The binder covered a patch of the putative type 4B encapsulin shell protein PF1875, from Pyrococcus furiosus, where mostly hydrophobic side chains from strands and helices lie beside a lysine-bearing loop. Every structure and every effect on binding described here came from prediction, with nothing measured.

The target sequence: MENNNIMSQVKEIIEAAIKELEDDGFEPDIILAGPIFIRYLPEDVRLKVYEIEELGSDAIIADSKYLGQIKKAAKRISIDPLLQEKEWEKIIEEIPTQE

The starting minibinder, 63 residues long: SPITEDEKDQILARAAIKIIKAEEKGAKNAKEGLKEVFRIVENGDDYEETKERVQKIVEEVLN

Predicted structure:
């Protein structure tokens, strides 16, 4: 359940990054993703996935045709805020409510 | 002017793809090269200098 919820939120983050790149005129086709990011990567992502240990909880979505030419052809995103929020929610739920 | 986050991301993505494809073809120093690329970009101040240093690492991996 928690992984499915995080995967849905990660899908929304990816789609927003793709749309931002598309609005700038790019056609993103790859995602470079850290191992933590990959744990929550939705099955239906249509980007070619490359695992990069150094990225951790981050990913870089890019249009590979323009990486050598245009500085804005890539966008870095992170799921670290989502993971921290979920850990905080678990802590709050385990604290007895004031009765 | 100082290197921007967009410039860092572009340098990283381009270099990483080349290094990963070289690893798939049998390059033996790909993982070490990728670590060095990240270190160079994280510490980079100037775009052209950072790009040039990363290009040298990629060339060493591609050999």
């Amino acid at each position: 359940m928690e992984n499915n919820n995080i995967m849905s939120q990660v899908k929304e983050i990816i789609e927003a990054a793709i749309k931002e790149l598309e609005d700038d005129g790019f056609e993103p086709d790859i995602i470079l993703a850290g191992p933590i990011f990959i744990r929550y990567l939705p099955e239906d992502v249509r980007l070619k996935v490359y695992e990069i240990e150094e990225l951790g909880s981050d990913a870089i979505i890019a249009d590979s045709k323009y990486l050598g030419q245009i500085k804005k052809a890539a966008k870095r995103i992170s799921i670290d805020p989502l993971l921290q929020e979920k850990e905080w929610e678990k802590i709050i739920e385990e604290i007895p409510t004031q009765e | 002017s100082p290197i921007t986050e967009d410039e860092k991301d572009q340098i990283l993505a381009r270099a990483a793809i080349k290094i990963i494809k070289a690893e798939e073809k049998g390059a033996k120093n790909a993982k070490e090269g990728l670590k060095e690329v990240f270190r160079i970009v994280e510490n980079g101040d100037d775009y052209e200098e950072t790009k040039e240093r990363v290009q040298k690492i990629v060339e060493e991996v591609l050999n």

Helix 1 of the binder made most of the contacts. Its E7, D9 and Q10 met the basic side of the patch, around target K71 and R76. Further along, A13 and R14 lay on target L67, I17 on target I30, and I20 on target Y50 and I52. From helix 2, L34 and F38 also touched target I52, while Y47 of helix 3 leaned on target K71. Each candidate was made from the best design so far, the parent, and compared with it.

The first candidate, L34Y, basically pushed predicted binding far downward. The tyrosine rested on target I52 as the leucine had, but binder I20 lost its contact with that residue, and new salt bridges to target K48 and E53 did not compensate. The ring may have been too bulky for a spot where several side chains shared one isoleucine.

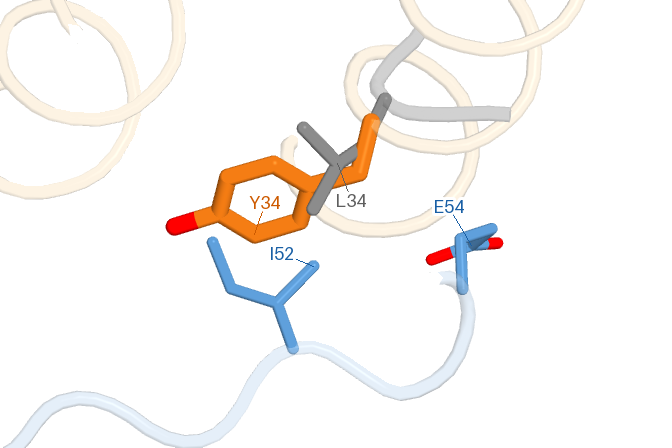
L34Y beside target I52 and E54, with the old side chain in gray, the new one in orange and the target's residues in blue. Throughout, dashed lines are the polar contacts of just the one model drawn; the text goes by what most predictions agree on, which may be fewer bonds.

With D6E+Q10F+R14Y, the binder was predicted to underperform the parent by a wide margin. Position 6 only grazed target K71 and K72 with either acid, and Y14 covered target L67 and G68 as the arginine had. F10 spread over target G68, I70 and K71 but gave up the glutamine's hydrogen bond to the backbone of target L67. With three swaps together, the loss could not be pinned on any one.

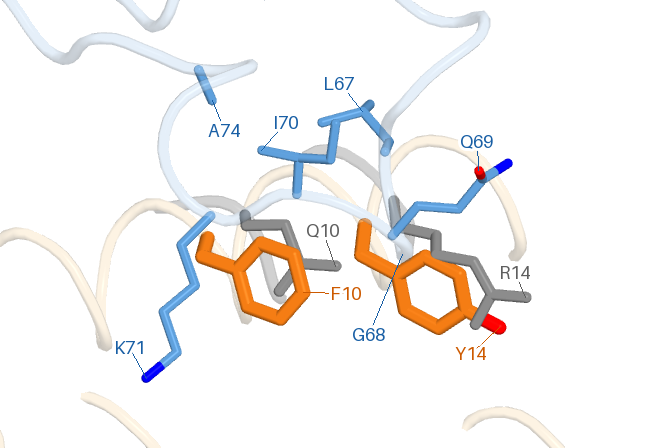
Q10F and R14Y along target L67 to K71 and A74.

When L12K was modeled, the complex was destabilized. The leucine on helix 1 had only brushed target I60 and R76, whereas the lysine brought a positive charge close to that arginine. Repulsion was a likely cause, although binder Q10 and Y47 also came away from target K71.

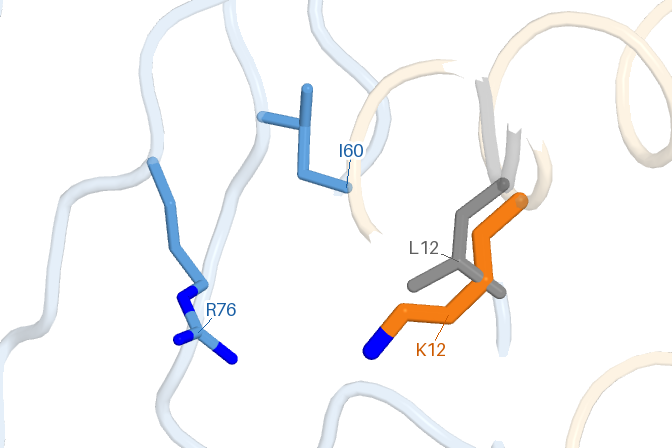
L12K with target I60 and R76.

R14Y+K35M+F38K was a large predicted loss for binding, and the binder could no longer be placed reliably on the target. In the parent, R14 had lain on target L67 and G68, K35 had hardly reached target E54, and F38 had covered target I52, E54 and L55. Trading that ring for a charge was a plausible culprit, but it was not tested alone.

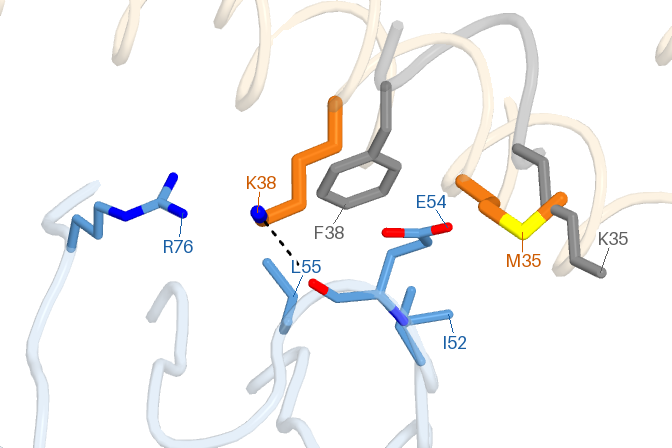
F38K and K35M with target I52, E54, L55 and R76.

In the I17Y candidate, the predicted bond with the target was stronger than in the parent. The isoleucine on helix 1 had touched only target I30; the tyrosine kept that contact and reached target Y50, S64 and L67 as well. Binder Q10 also gained hydrogen bonds to the backbone of target A73 and A74. A broad ring with a polar tip seemed to suit this largely hydrophobic surface with its serine and tyrosine hydroxyls. This candidate became the parent.

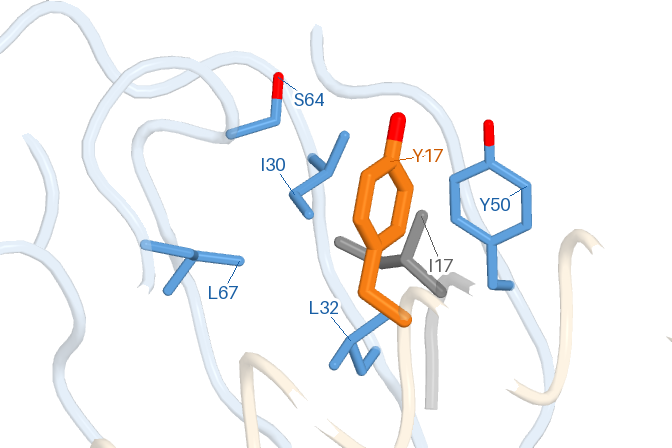
I17Y among target I30, L32, Y50, S64 and L67.

Introducing E24W into the binder sharply decreased its predicted affinity and left no trustworthy model of the complex. The glutamate on helix 1 had merely skimmed target Y50, so its contacts did not explain so large an effect.

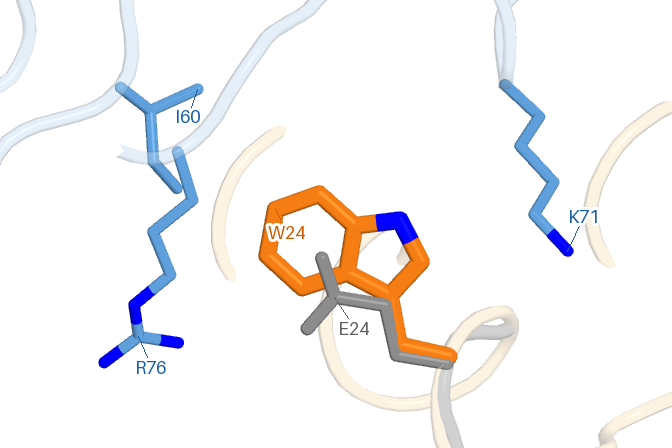
E24W, with the old binder laid onto the new pose and target I60, K71 and R76 drawn.

D9W drove computed binding steeply downward. In the parent, this helix 1 aspartate formed a salt bridge with target R76. The tryptophan instead lay against target I60, L67, K71 and A74, the binder shifted, and its Q10 lost hold of target K71, K72 and the A73 backbone. The new hydrophobic contact apparently could not pay for the polar interactions it displaced.

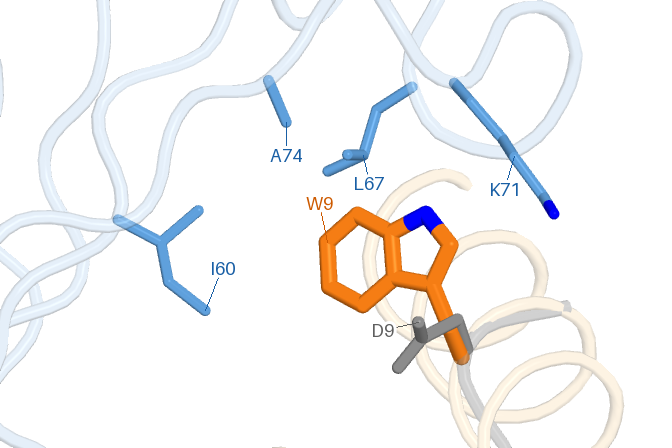
D9W near target I60, L67, K71 and A74, with the old binder laid onto the new pose.

With R14N, the binder outperformed the parent in the prediction. The asparagine stayed on target L67 but no longer reached G68, and binder Q10 lost contacts with target K72 and A74, so the contacts alone did not account for the gain. Perhaps it helped to remove a long, positively charged side chain from near a surface that was already basic. R14N was carried forward alongside I17Y.

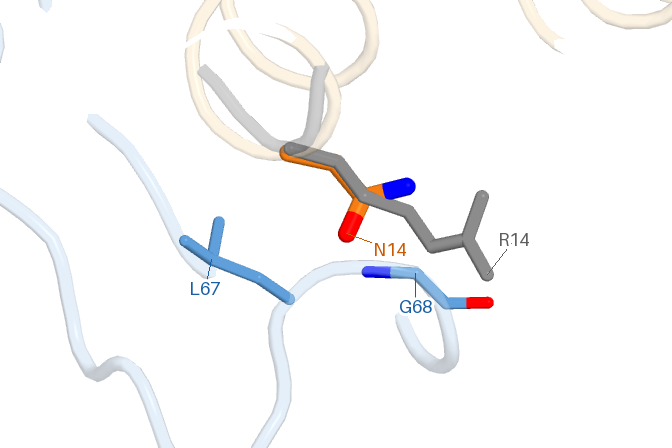
R14N beside target L67 and G68.

When N14W+Y17L+L34I was modeled, the stability of the complex was essentially unaffected. W14 extended from target L67 onto G68, and I34 settled on target I52, which the leucine in this parent only grazed. L17 kept target I30 and Y50 but lost S64 and L67. Gains and losses may have cancelled, and the parent stayed.

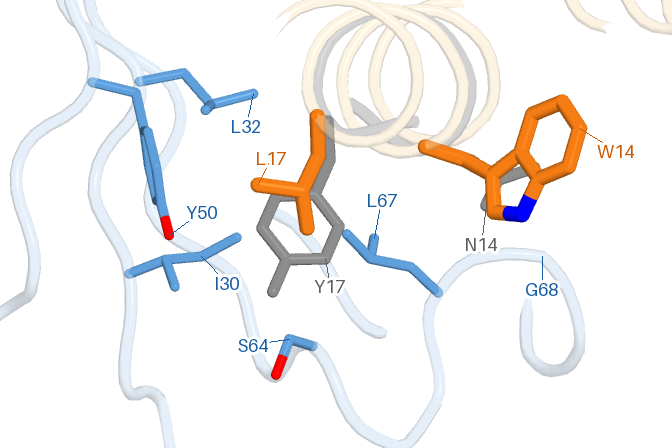
Y17L and N14W with target I30, L32, Y50, S64, L67 and G68.

A13E was a heavy loss for predicted binding. The alanine had tucked its methyl group against target I60 and L67, in the middle of the contact face of helix 1. The glutamate touched target L67 and G68 and paired with K71, but with the binder docked differently. Most likely the original hydrophobic seat could not take a longer, charged side chain.

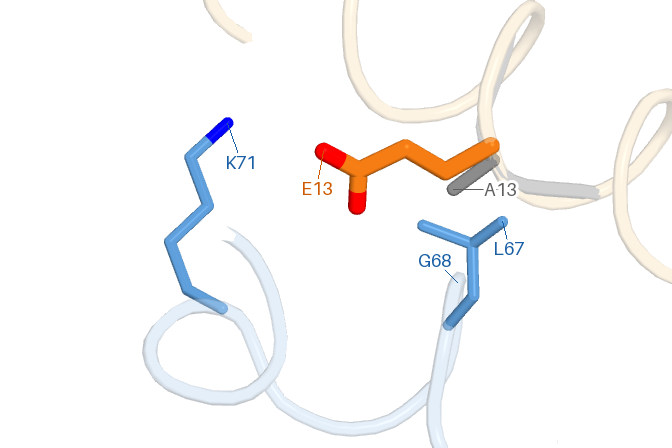
A13E with target L67, G68 and K71, the old binder laid onto the new pose.

In the Q10M candidate, the modeled bond with the target was about as strong as in the parent. The glutamine had rested on target K71 and hydrogen-bonded to the backbone of target A73; the methionine exchanged both for contact with target Q69. A new hydrogen bond from binder K21 to target Y50 may have made up the difference.

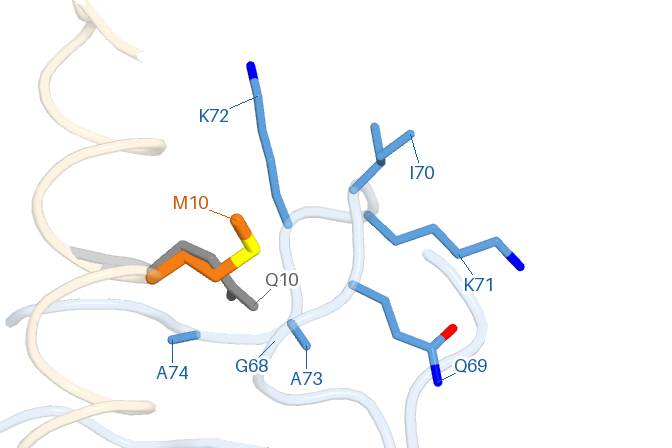
Q10M along target G68 to A74.

Introducing Q10T left the expected affinity roughly unchanged. The threonine preserved both of the glutamine's interactions, touched target L67 and added a hydrogen bond to the backbone of target K71. Meanwhile binder A13 came off target I60 and binder Y17 off target L67, so a closer grip on the loop may have cost packing elsewhere.

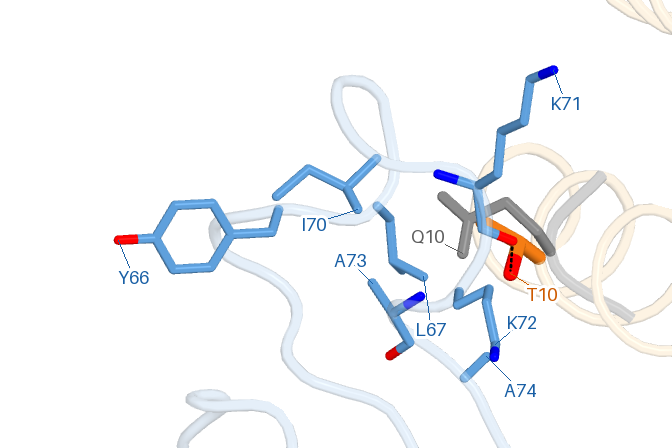
Q10T with target Y66, L67 and I70 to A74.

Q10F on its own basically moved predicted binding nowhere. The ring lay along target G68, Q69, I70 and K71, apparently substituting surface contact for the lost backbone hydrogen bond. This suggested that F10 alone had not sunk the earlier D6E+Q10F+R14Y candidate, although the parent had changed since then.

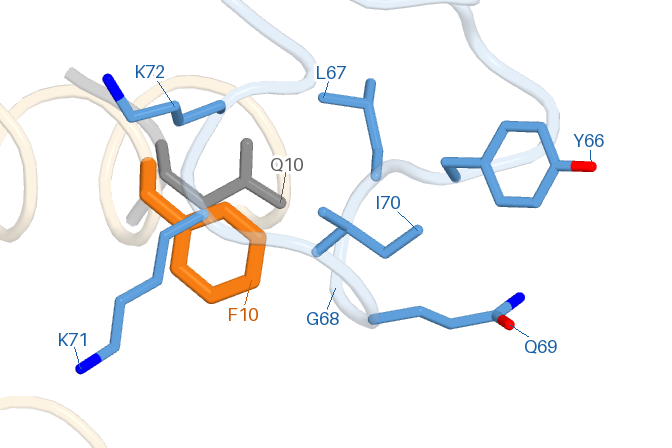
Q10F along target Y66 to K72.

With E7D, the binder was computed to perform like the parent. The shorter acid on helix 1 kept the salt bridge to target K71 but no longer lay against the lysine. The charge pairing therefore seemed to matter more than the length of the side chain.

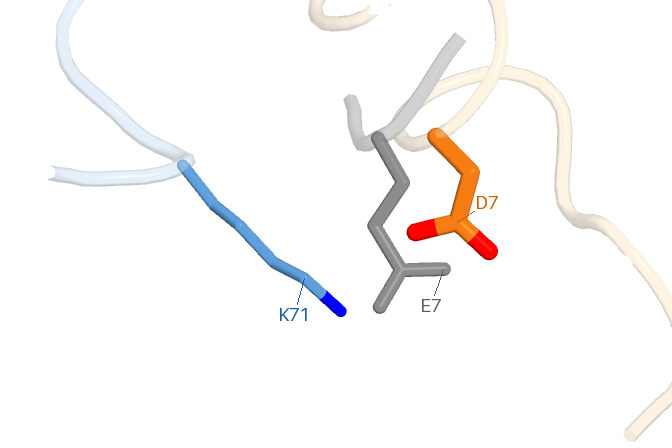
E7D beside target K71.

When N14W was modeled alone, the complex was about as stable as before, and the parent again stayed. The indole covered target G68 as well as L67, and binder Q10 regained contacts with target K72 and A74, while binder A13 lost target L67. That side chains as different as asparagine and tryptophan served equally fitted the idea that the earlier gain came from removing arginine.

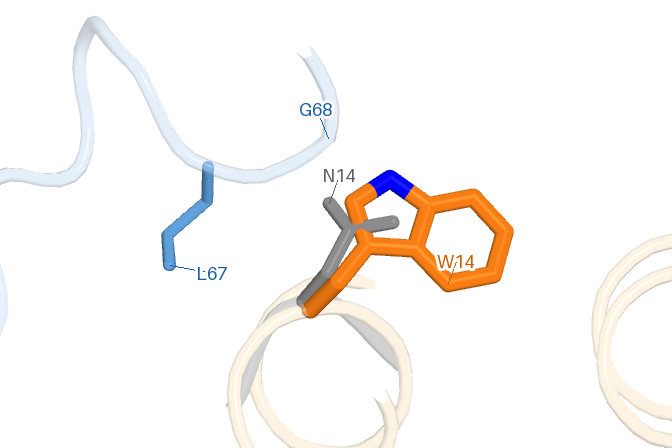
N14W beside target L67 and G68.

Q10N+N14W+L34I was a slight gain for predicted binding, and all three swaps were kept. N10 retained the glutamine's contacts with target K71 and A73 and added a hydrogen bond to the backbone of target I70. W14 reached target G68 as well as L67, and I34 closed onto target I52, though binder A13 lost target I60 and binder Y17 lost target L67. The shorter amide may have matched the loop's backbone well, but N14W alone had been neutral and neither of the other swaps was tested singly, so the credit belonged to the combination.

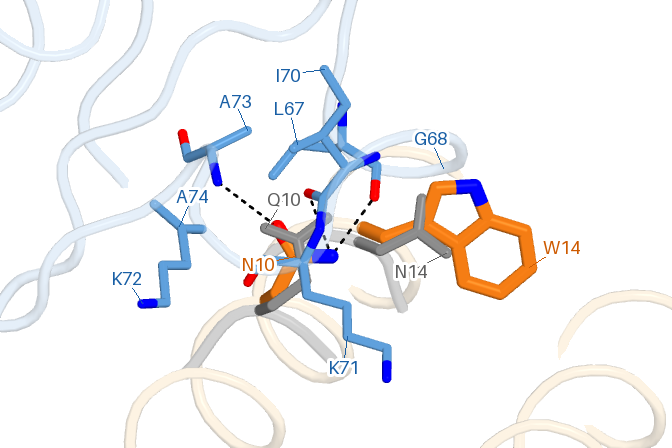
Q10N and N14W with target L67, G68 and I70 to A74.

That candidate was the best overall. It differed from the start by Q10N+R14W+I17Y+L34I and was predicted to bind far better, with a confidently modeled interface.

Its sequence: SPITEDEKDNILAWAAYKIIKAEEKGAKNAKEGIKEVFRIVENGDDYEETKERVQKIVEEVLN

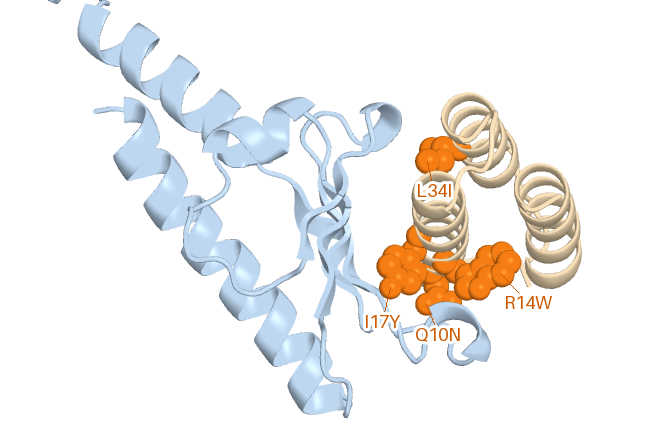
The whole final complex, with the target in pale blue, the binder in pale orange and the side chains that differ from the start as orange spheres.

Taken together, the predictions favored a binder whose helix 1 matched both sides of the patch. On the hydrophobic side, that meant tyrosine at position 17 for target I30, Y50 and S64, a small alanine at 13 against target L67, and asparagine or tryptophan rather than arginine at 14. Target I52 was covered by binder I20, F38 and an aliphatic residue at 34. On the basic side, the favored designs kept acids at 7 and 9 for target K71 and R76. Binder position 10 accepted both polar and hydrophobic side chains, with an asparagine bonded to the loop backbone in the best design. The predictions argued against a positive charge at 12 near target R76, glutamate at 13, tryptophan at 9 or 24, and tyrosine at 34. They also cast doubt on tyrosine at 14 and lysine at 38, though those appeared only alongside other swaps.